# Substitutions in a minibinder against a sigma factor 70 region 4 protein

The target is an RNA polymerase sigma factor 70 region 4 type 2 domain-containing protein from Alphaproteobacteria.

Target sequence: MSSNLTILNKAFTAERNALSRLFQKVNRTMAADDLLQMLWLRIQRVGDNPPIHNGKAYLYRLASNLAVDQGRAEARMERLQAEARSILYGDESTPDVEQAFLAREELERVMAAAERLPEPTRTVFWLNRMKDVPLRDVAVMLGVSRTTVEKHIRRAITLLGDARNSHDCSRHG

Starting 72-residue binder: SEEELDKATEELIEIVRQAQKYAALFGGELTEEQLQKFKDAFEKVAKKAREKFPGNEDLENLIAFLKSMLDN

A model of the two together, with the target as the first chain:
């Protein structure tokens, strides 16, 4: 049995309850037990080199990396959903429950298309449409001309509009 | 009180959540300048929380964990 694996398994057993409490506080969408299982799987993939001198510190680094991965995935999905709703129903509007339910398939198509927007079109669209960053400032942040930013906005709107209106079911799989 | 501790911890967690939301706008990464602003805000709130709840191990563990998340 590898010495790094032995060190980390000991740390995991000792820290399980503390990690569960931390995961419960920092992650809203995944159960702490599922995160603990994912952490355990990451421990099993740790090699013996370089040698680990502080198993607890290493374990908490793995745990924080896992929490970041989950938090980034959550934030990206939330942003995609908000953007899709803005395209389907207008800014800040919340459709009624029946409208939201009927539009779910359309929302999923738009969200898939938004995920597949090429960079920098995806970033330009989200900064301008979600955060109200003026086009001039987006251009500065990305190191491109304002005209280029405007082209990306128009391209994004067209691609998302096409995905909303698509009748091709093969795209959804 | 536990209410005050919960409020302080939620404030710290919210800074990290906002950093993650802002990073999502840039394809998952912040610039060094943007990240430093979130780190500076986090440290100010963490300092106040430590002063209000000195010696609280759960708070210190949470601060260390959240700081590690920001560093990644």
């Amino acid at each position: 049995m590898s010495s790094n694996l032995t060190i980390l398994n000991k740390a995991f057993t000792a820290e399980r309850n503390a990690l569960s409490r931390l995961f419960q506080k920092v992650n809203r969408t995944m159960a702490a037990d599922d995160l603990l299982q994912m952490l355990w799987l990451r421990i099993q993939r740790v090699g013996d080199n370089p040698p680990i001198h502080n198993g607890k510190a290493y374990l908490y680094r793995l745990a924080s990396n896992l929490a970041v991965d989950q938090g980034r995935a959550e934030a990206r999905m939330e942003r995609l959903q908000a953007e899709a709703r803005s395209i389907l129903y207008g800014d800040e509007s919340t459709p009624d429950v029946e409208q939201a339910f009927l539009a779910r398939e359309e929302l999923e198509r738009v969200m898939a298309a938004a995920e597949r927007l090429p960079e920098p079109t995806r970033t330009v669209f989200w900064l301008n449409r979600m955060k109200d960053v003026p086009l001039r400032d987006v251009a500065v942040m990305l190191g491109v001309s304002r005209t280029t930013v405007e082209k990306h906005i128009r391209r994004a709107i067209t691609l998302l509009g096409d995905a909303r209106n698509s009748h091709d079911c093969s795209r959804h799989g | 009180s536990e209410e005050e501790l919960d409020k302080a911890t939620e404030e710290l967690i919210e800074i990290v959540r906002q950093a993650q939301k802002y990073a999502a706008l840039f394809g998952g990464e912040l610039t060094e300048e943007q990240l430093q602003k979130f780190k500076d805000a986090f440290e100010k709130v963490a300092k106040k929380a430590r002063e209000k709840f000195p010696g609280n191990e759960d708070l210190e563990n949470l601060i260390a964990f959240l700081k590690s998340m920001l560093d990644n």

The site is mostly helical. Target L22, F23, V26, Y60, A63 and A67 form a nonpolar patch, beside a stretch running through S64, V68, R72 and A75. The binder meets the site with helix 1, helix 3 and its last residue.

All structures and binding changes here are computed from modelled interfaces rather than measured. Substitutions are in the binder, and each mutant is built on and compared with the current lead, initially the starting design.

## L25F and F65H

Is L25F with F65H favourable or unfavourable for binding?

Prediction: Strongly unfavourable. Binder L25 rests against target R79, L127 and K131, while binder F65 covers the nonpolar patch. The mutant cannot be placed reliably. Polar histidine may suit that patch poorly, though L25F could contribute.

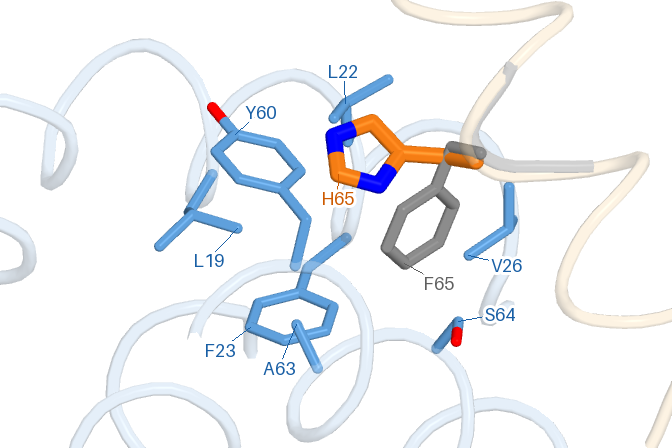
F65H on the earlier pose, with the old side chain gray, the new one orange, and target residues including L22, V26 and Y60 blue. Dashes in these pictures mark polar contacts in a single prediction; the text counts only contacts that most of the models share.

## Q20H and L62A

How does predicted affinity change with Q20H and L62A?

Prediction: It falls. Binder Q20 lies against target G71, and binder L62 against target L22. The mutant's placement is uncertain, but alanine plausibly gives up hydrophobic contact, and histidine's ring may fit less readily than flexible glutamine.

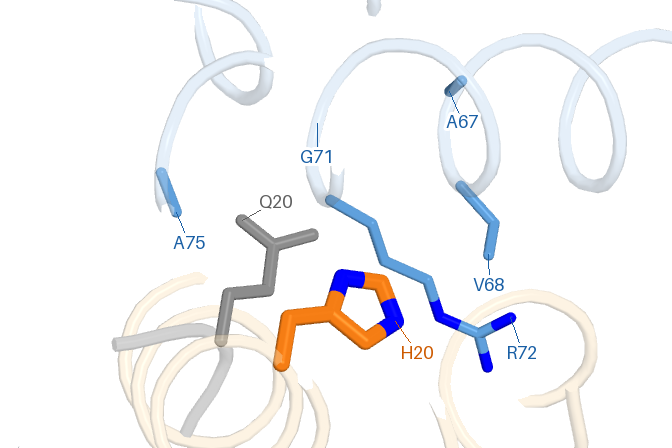
Q20H beside target V68, G71 and R72.

## G28S and F65L

Is G28S with F65L affinity-enhancing, affinity-reducing or affinity-neutral?

Prediction: Sharply affinity-reducing. Binder G28, in a loop, only grazes target R72, whereas binder F65 is extensively packed. No dependable pose emerges. Leucine remains hydrophobic, so the ring's shape may matter, as may glycine's flexibility.

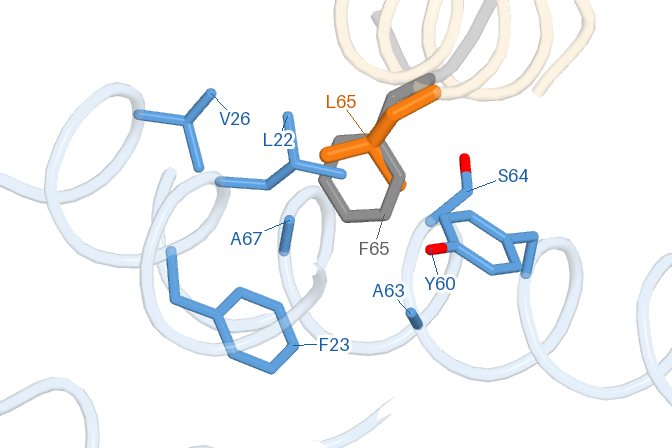
F65L among target L22, F23, V26 and Y60.

## A24V and N72Y

Do A24V and N72Y favour or disfavour binding?

Prediction: They favour it greatly, and both enter the current lead. In helix 1, binder A24 touches only target A75; valine also reaches target R72 and R76. Binder N72 hydrogen-bonds to target S64, N65 and, through backbone, R72. Tyrosine instead lies against target N65, V68 and R72 and hydrogen-bonds to D69. Binder K21 also gains a salt bridge to target E78. Broader packing probably helps, but neither substitution can be credited alone.

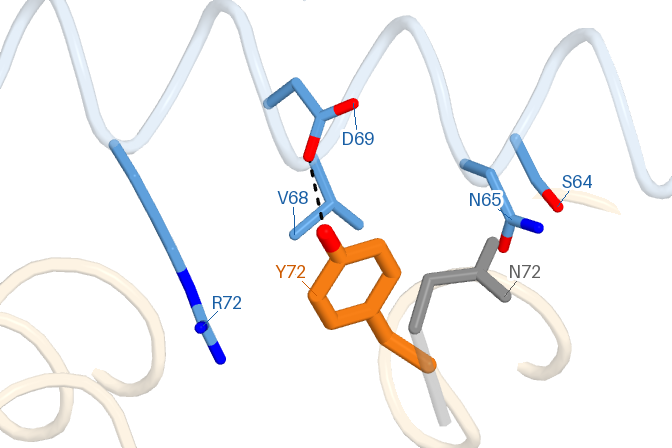
N72Y beside target N65, V68, D69 and R72.

## Q20R and N61H

What happens to predicted affinity with Q20R and N61H?

Prediction: It drops steeply. Binder Q20 now contacts target G71 and R72, while binder N61, in helix 3, brushes target L22. The mutant has no trustworthy pose, although repulsion between the new arginine and target R72 is conceivable.

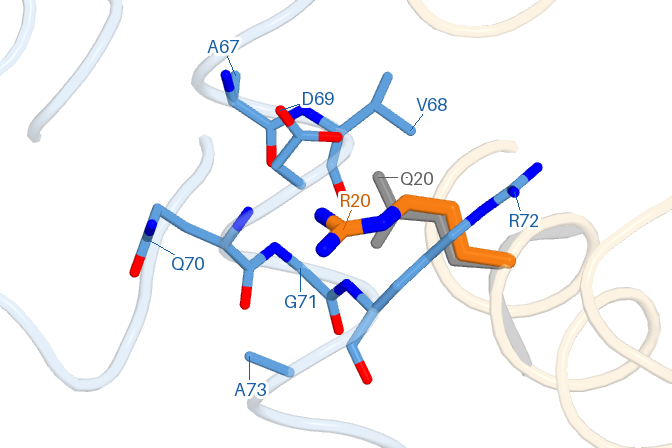
Q20R on the earlier pose, near target G71 and R72.

## Q20S and D58K

Do Q20S and D58K enhance, reduce or preserve affinity?

Prediction: They reduce it greatly. Binder D58, in helix 3, makes marginal contact with target R21, which lysine might repel. Serine may be too short to replace binder Q20 against target G71 and R72. Without a reliable pose, both ideas are tentative.

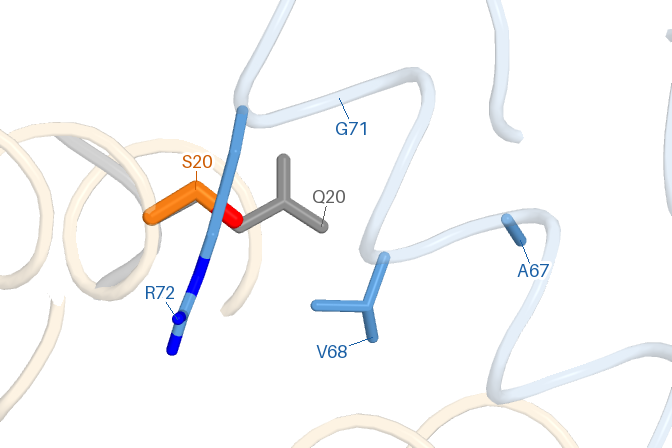
Q20S on the earlier pose, near target V68, G71 and R72.

## K21E and L25E

Is K21E with L25E favourable or unfavourable for binding?

Prediction: Favourable, and both helix 1 substitutions join A24V and N72Y in the current lead. Binder K21's salt bridge to target E78 gives way to neighbouring negative charges. Binder L25 by now only skims target R79 and K131, and its replacement skims R79. Added negative charge might suit this arginine-rich region, but the contacts do not explain the gain.

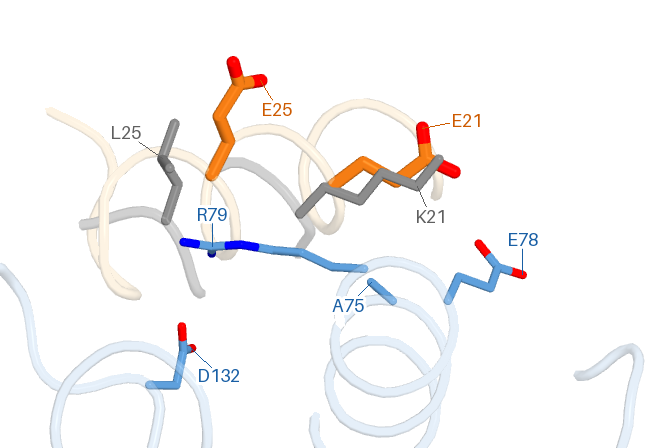
K21E and L25E near target E78 and R79.

## V24L and E25K

How does predicted affinity respond to V24L and E25K?

Prediction: It declines. Leucine keeps valine's contacts with target R72 and A75 but loses R76, and binder Q20 leaves target G71. The new lysine lacks glutamate's light contact with target R79. Compact valine may fit better, and positive charge may be unwelcome.

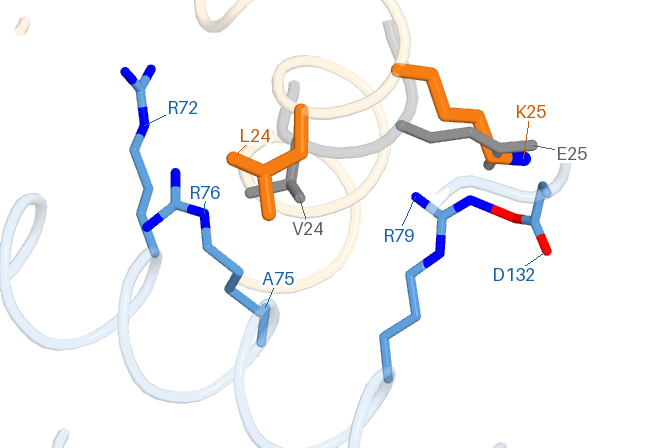
V24L and E25K near target R72, A75, R76 and R79.

## N61W and S68E

Is N61W with S68E affinity-enhancing, affinity-reducing or affinity-neutral?

Prediction: Strongly affinity-reducing. Binder S68, in helix 3, hydrogen-bonds to target R61 and S64, while binder N61 hardly reaches target L22. The mutant finds no convincing placement; its bulkier side chains may disrupt the close fit around serine.

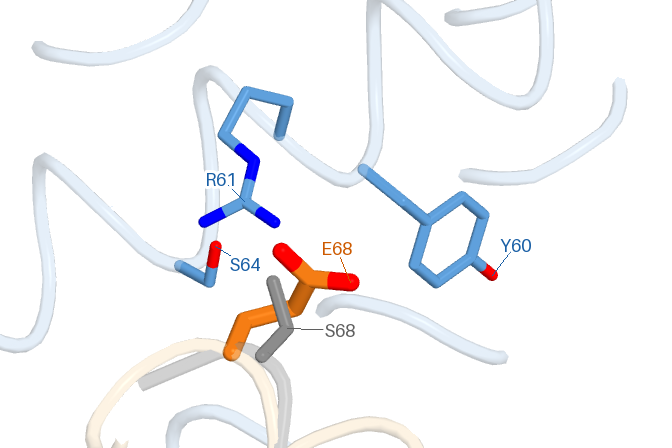
S68E on the earlier pose, beside target Y60, R61 and S64.

## L62M and F65S

Do L62M and F65S favour or disfavour binding?

Prediction: They disfavour it heavily. Binder L62 leans on target L22 and K25, next to binder F65 on the nonpolar patch. The mutant's pose is unresolved. Methionine is a conservative replacement, whereas small, polar serine probably leaves the patch uncovered.

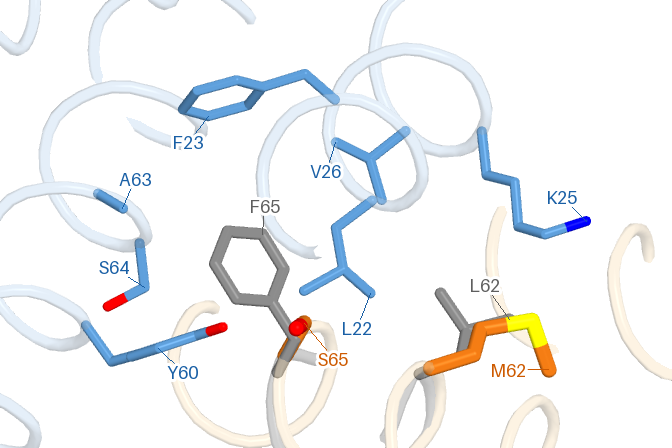
L62M and F65S on the earlier pose, near target L22, K25 and Y60.

## N61D and S68M

How does predicted affinity change with N61D and S68M?

Prediction: It falls sharply. The binder adopts another pose, with methionine against target K25 and V26, replacing serine's bonds to R61 and S64. Binder position 61 moves from near target L22 to contact S64 and V68 and hydrogen-bond to N65. These new contacts apparently fail to compensate.

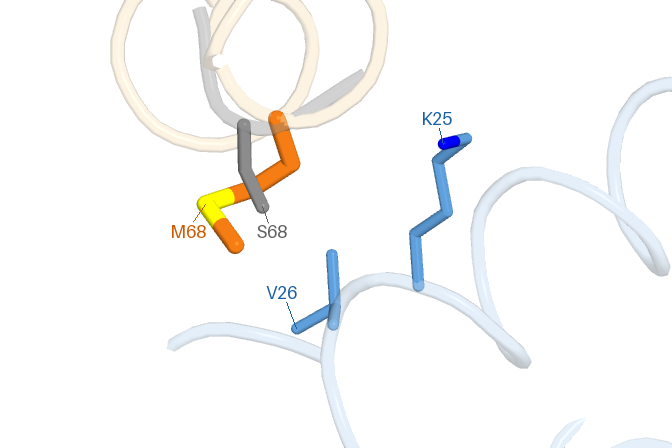
S68M near target K25 and V26, with the old binder overlaid on the new pose.

## E25L and S68F

Do E25L and S68F enhance, reduce or preserve affinity?

Prediction: They reduce it greatly. Leucine loses glutamate's faint contact with target R79. In a different pose, phenylalanine meets target K25 and V26, suggesting that a large nonpolar ring cannot occupy serine's polar site.

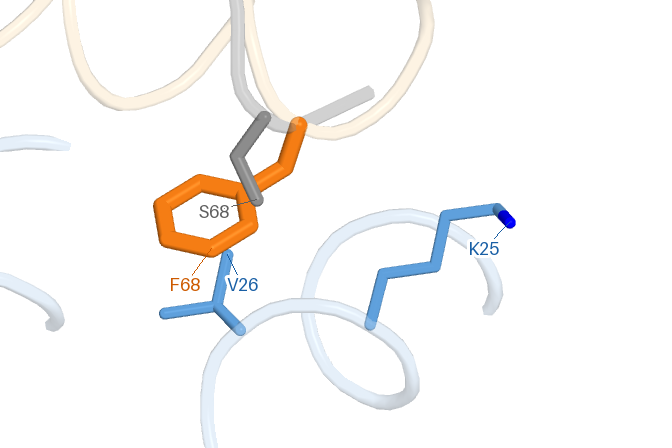
S68F near target K25 and V26, with the old binder overlaid.

## F65E and Y72Q

Is F65E with Y72Q favourable or unfavourable for binding?

Prediction: Highly unfavourable. Binder F65 covers the nonpolar patch, and binder Y72 spans target N65, V68, D69 and R72. No reliable pose remains. Burying glutamate's charge is probably costly, and glutamine lacks tyrosine's broad surface.

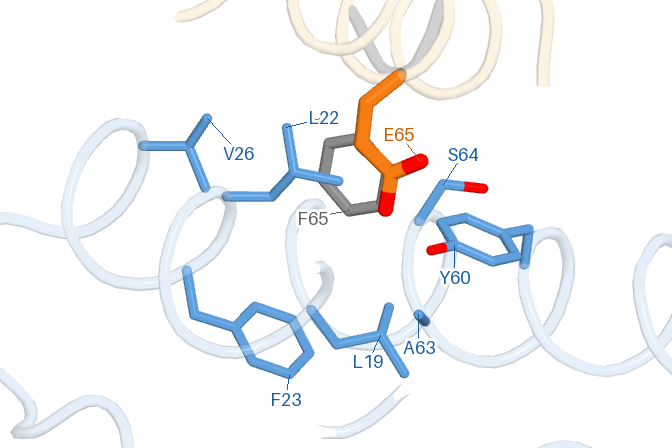
F65E on the earlier pose, among target L22, V26 and Y60.

## V24A and S68F

What happens to predicted affinity with V24A and S68F?

Prediction: It plunges. The binder sits differently: alanine retains none of valine's contacts with target R72, A75 and R76, and phenylalanine trades serine's hydrogen bonds for contact with target V26. Either loss could contribute.

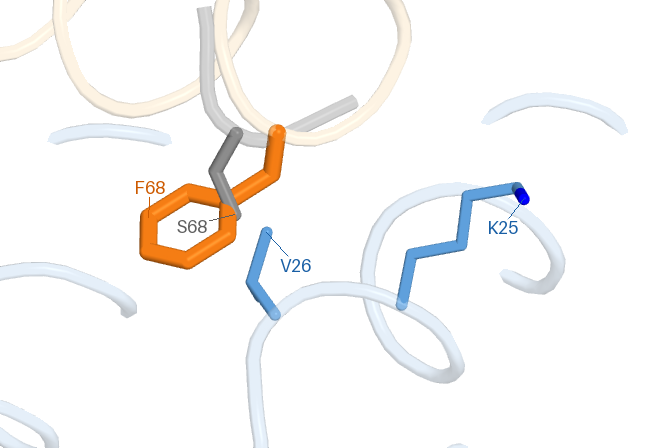
S68F beside target K25 and V26, with the old binder superimposed.

## V24E and S68E

Is V24E with S68E affinity-enhancing, affinity-reducing or affinity-neutral?

Prediction: Severely affinity-reducing. Binder V24 and S68 both contact target arginines, yet neither glutamate forms a salt bridge. In the altered pose, binder E24 has no lasting partner and binder E68 touches target V26. Fit seems to outweigh charge matching here.

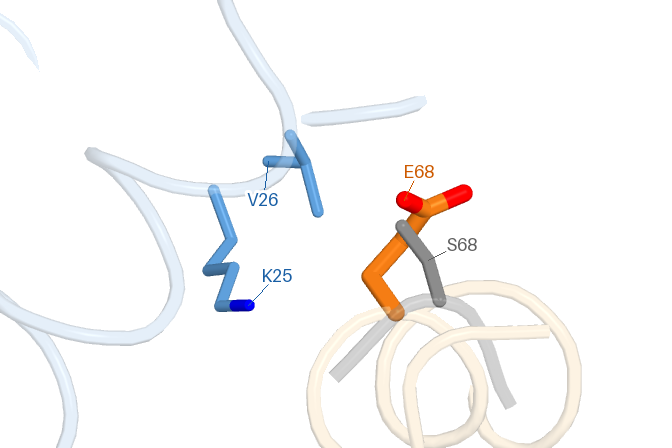
S68E near target K25 and V26, with the old binder overlaid.

## M69F and Y72R

Do M69F and Y72R favour or disfavour binding?

Prediction: They strongly disfavour it. Binder M69, in helix 3, lies across target S64, A67 and V68; in a shifted pose, phenylalanine meets target L22 and K25 instead. Arginine keeps none of tyrosine's contacts, and binder I13 and R17 leave target K25 and R28. The rigid ring may fit poorly, and target R72 may repel the new arginine.

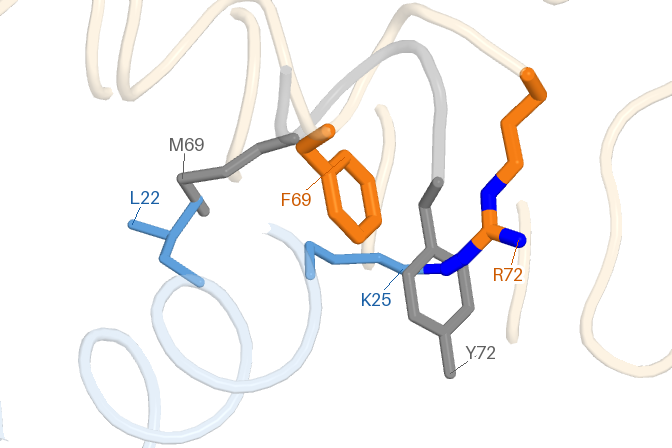
M69F and Y72R with target L22 and K25, the old binder overlaid.

## S1D and S68I

How does predicted affinity respond to S1D and S68I?

Prediction: It drops steeply. The binder's first residue has no stable target contact before or after. Isoleucine lacks serine's hydroxyl and lands on target K25 and V26 in another pose, making it the likelier cause, though it is not tested alone.

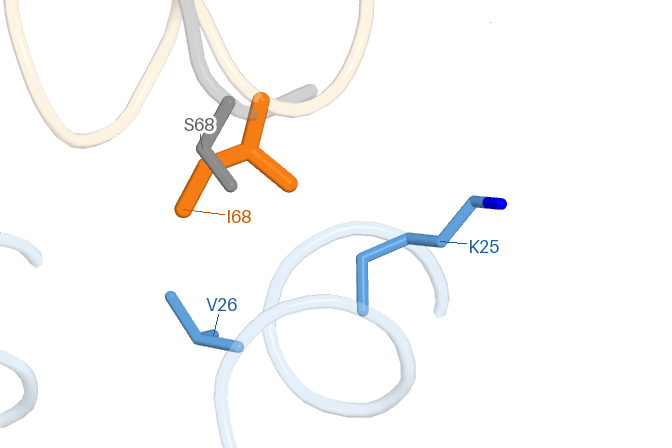
S68I near target K25 and V26, with the old binder overlaid.

## What this target wants from a binder

The best design carries K21E, A24V, L25E and N72Y, and is predicted to bind far better than the start.

Final sequence: SEEELDKATEELIEIVRQAQEYAVEFGGELTEEQLQKFKDAFEKVAKKAREKFPGNEDLENLIAFLKSMLDY

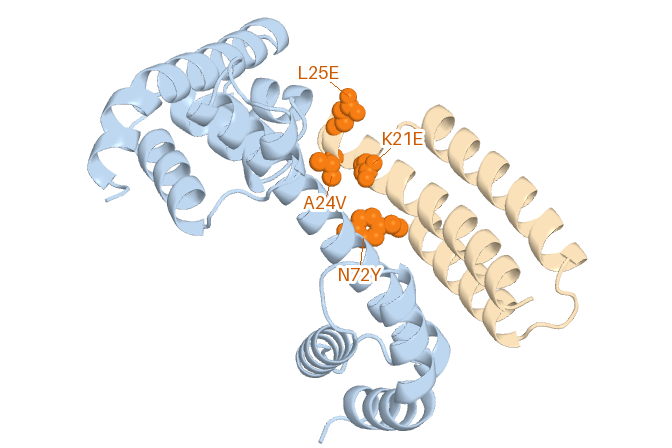
The final complex, with the target pale blue, the binder pale orange and the substituted side chains as orange spheres.

On the binder's helix 3, the predictions favour phenylalanine at 65 for the nonpolar patch, flanked by hydrophobic L62 and M69, and a small hydrogen-bonding serine at 68 for target R61 and S64. At binder position 72, they favour tyrosine, which combines packing with a hydrogen bond to target D69.

On helix 1, they favour glutamine at 20, compact valine at 24 and, for unclear reasons, glutamates at 21 and 25. Binder E10 and E14, never varied, form salt bridges with target R28.

The predictions argue against smaller or polar residues at binder position 65, larger ones at 68, and adding a charge merely because its opposite lies nearby. Since every mutant pairs two substitutions, these single-position preferences remain inferences.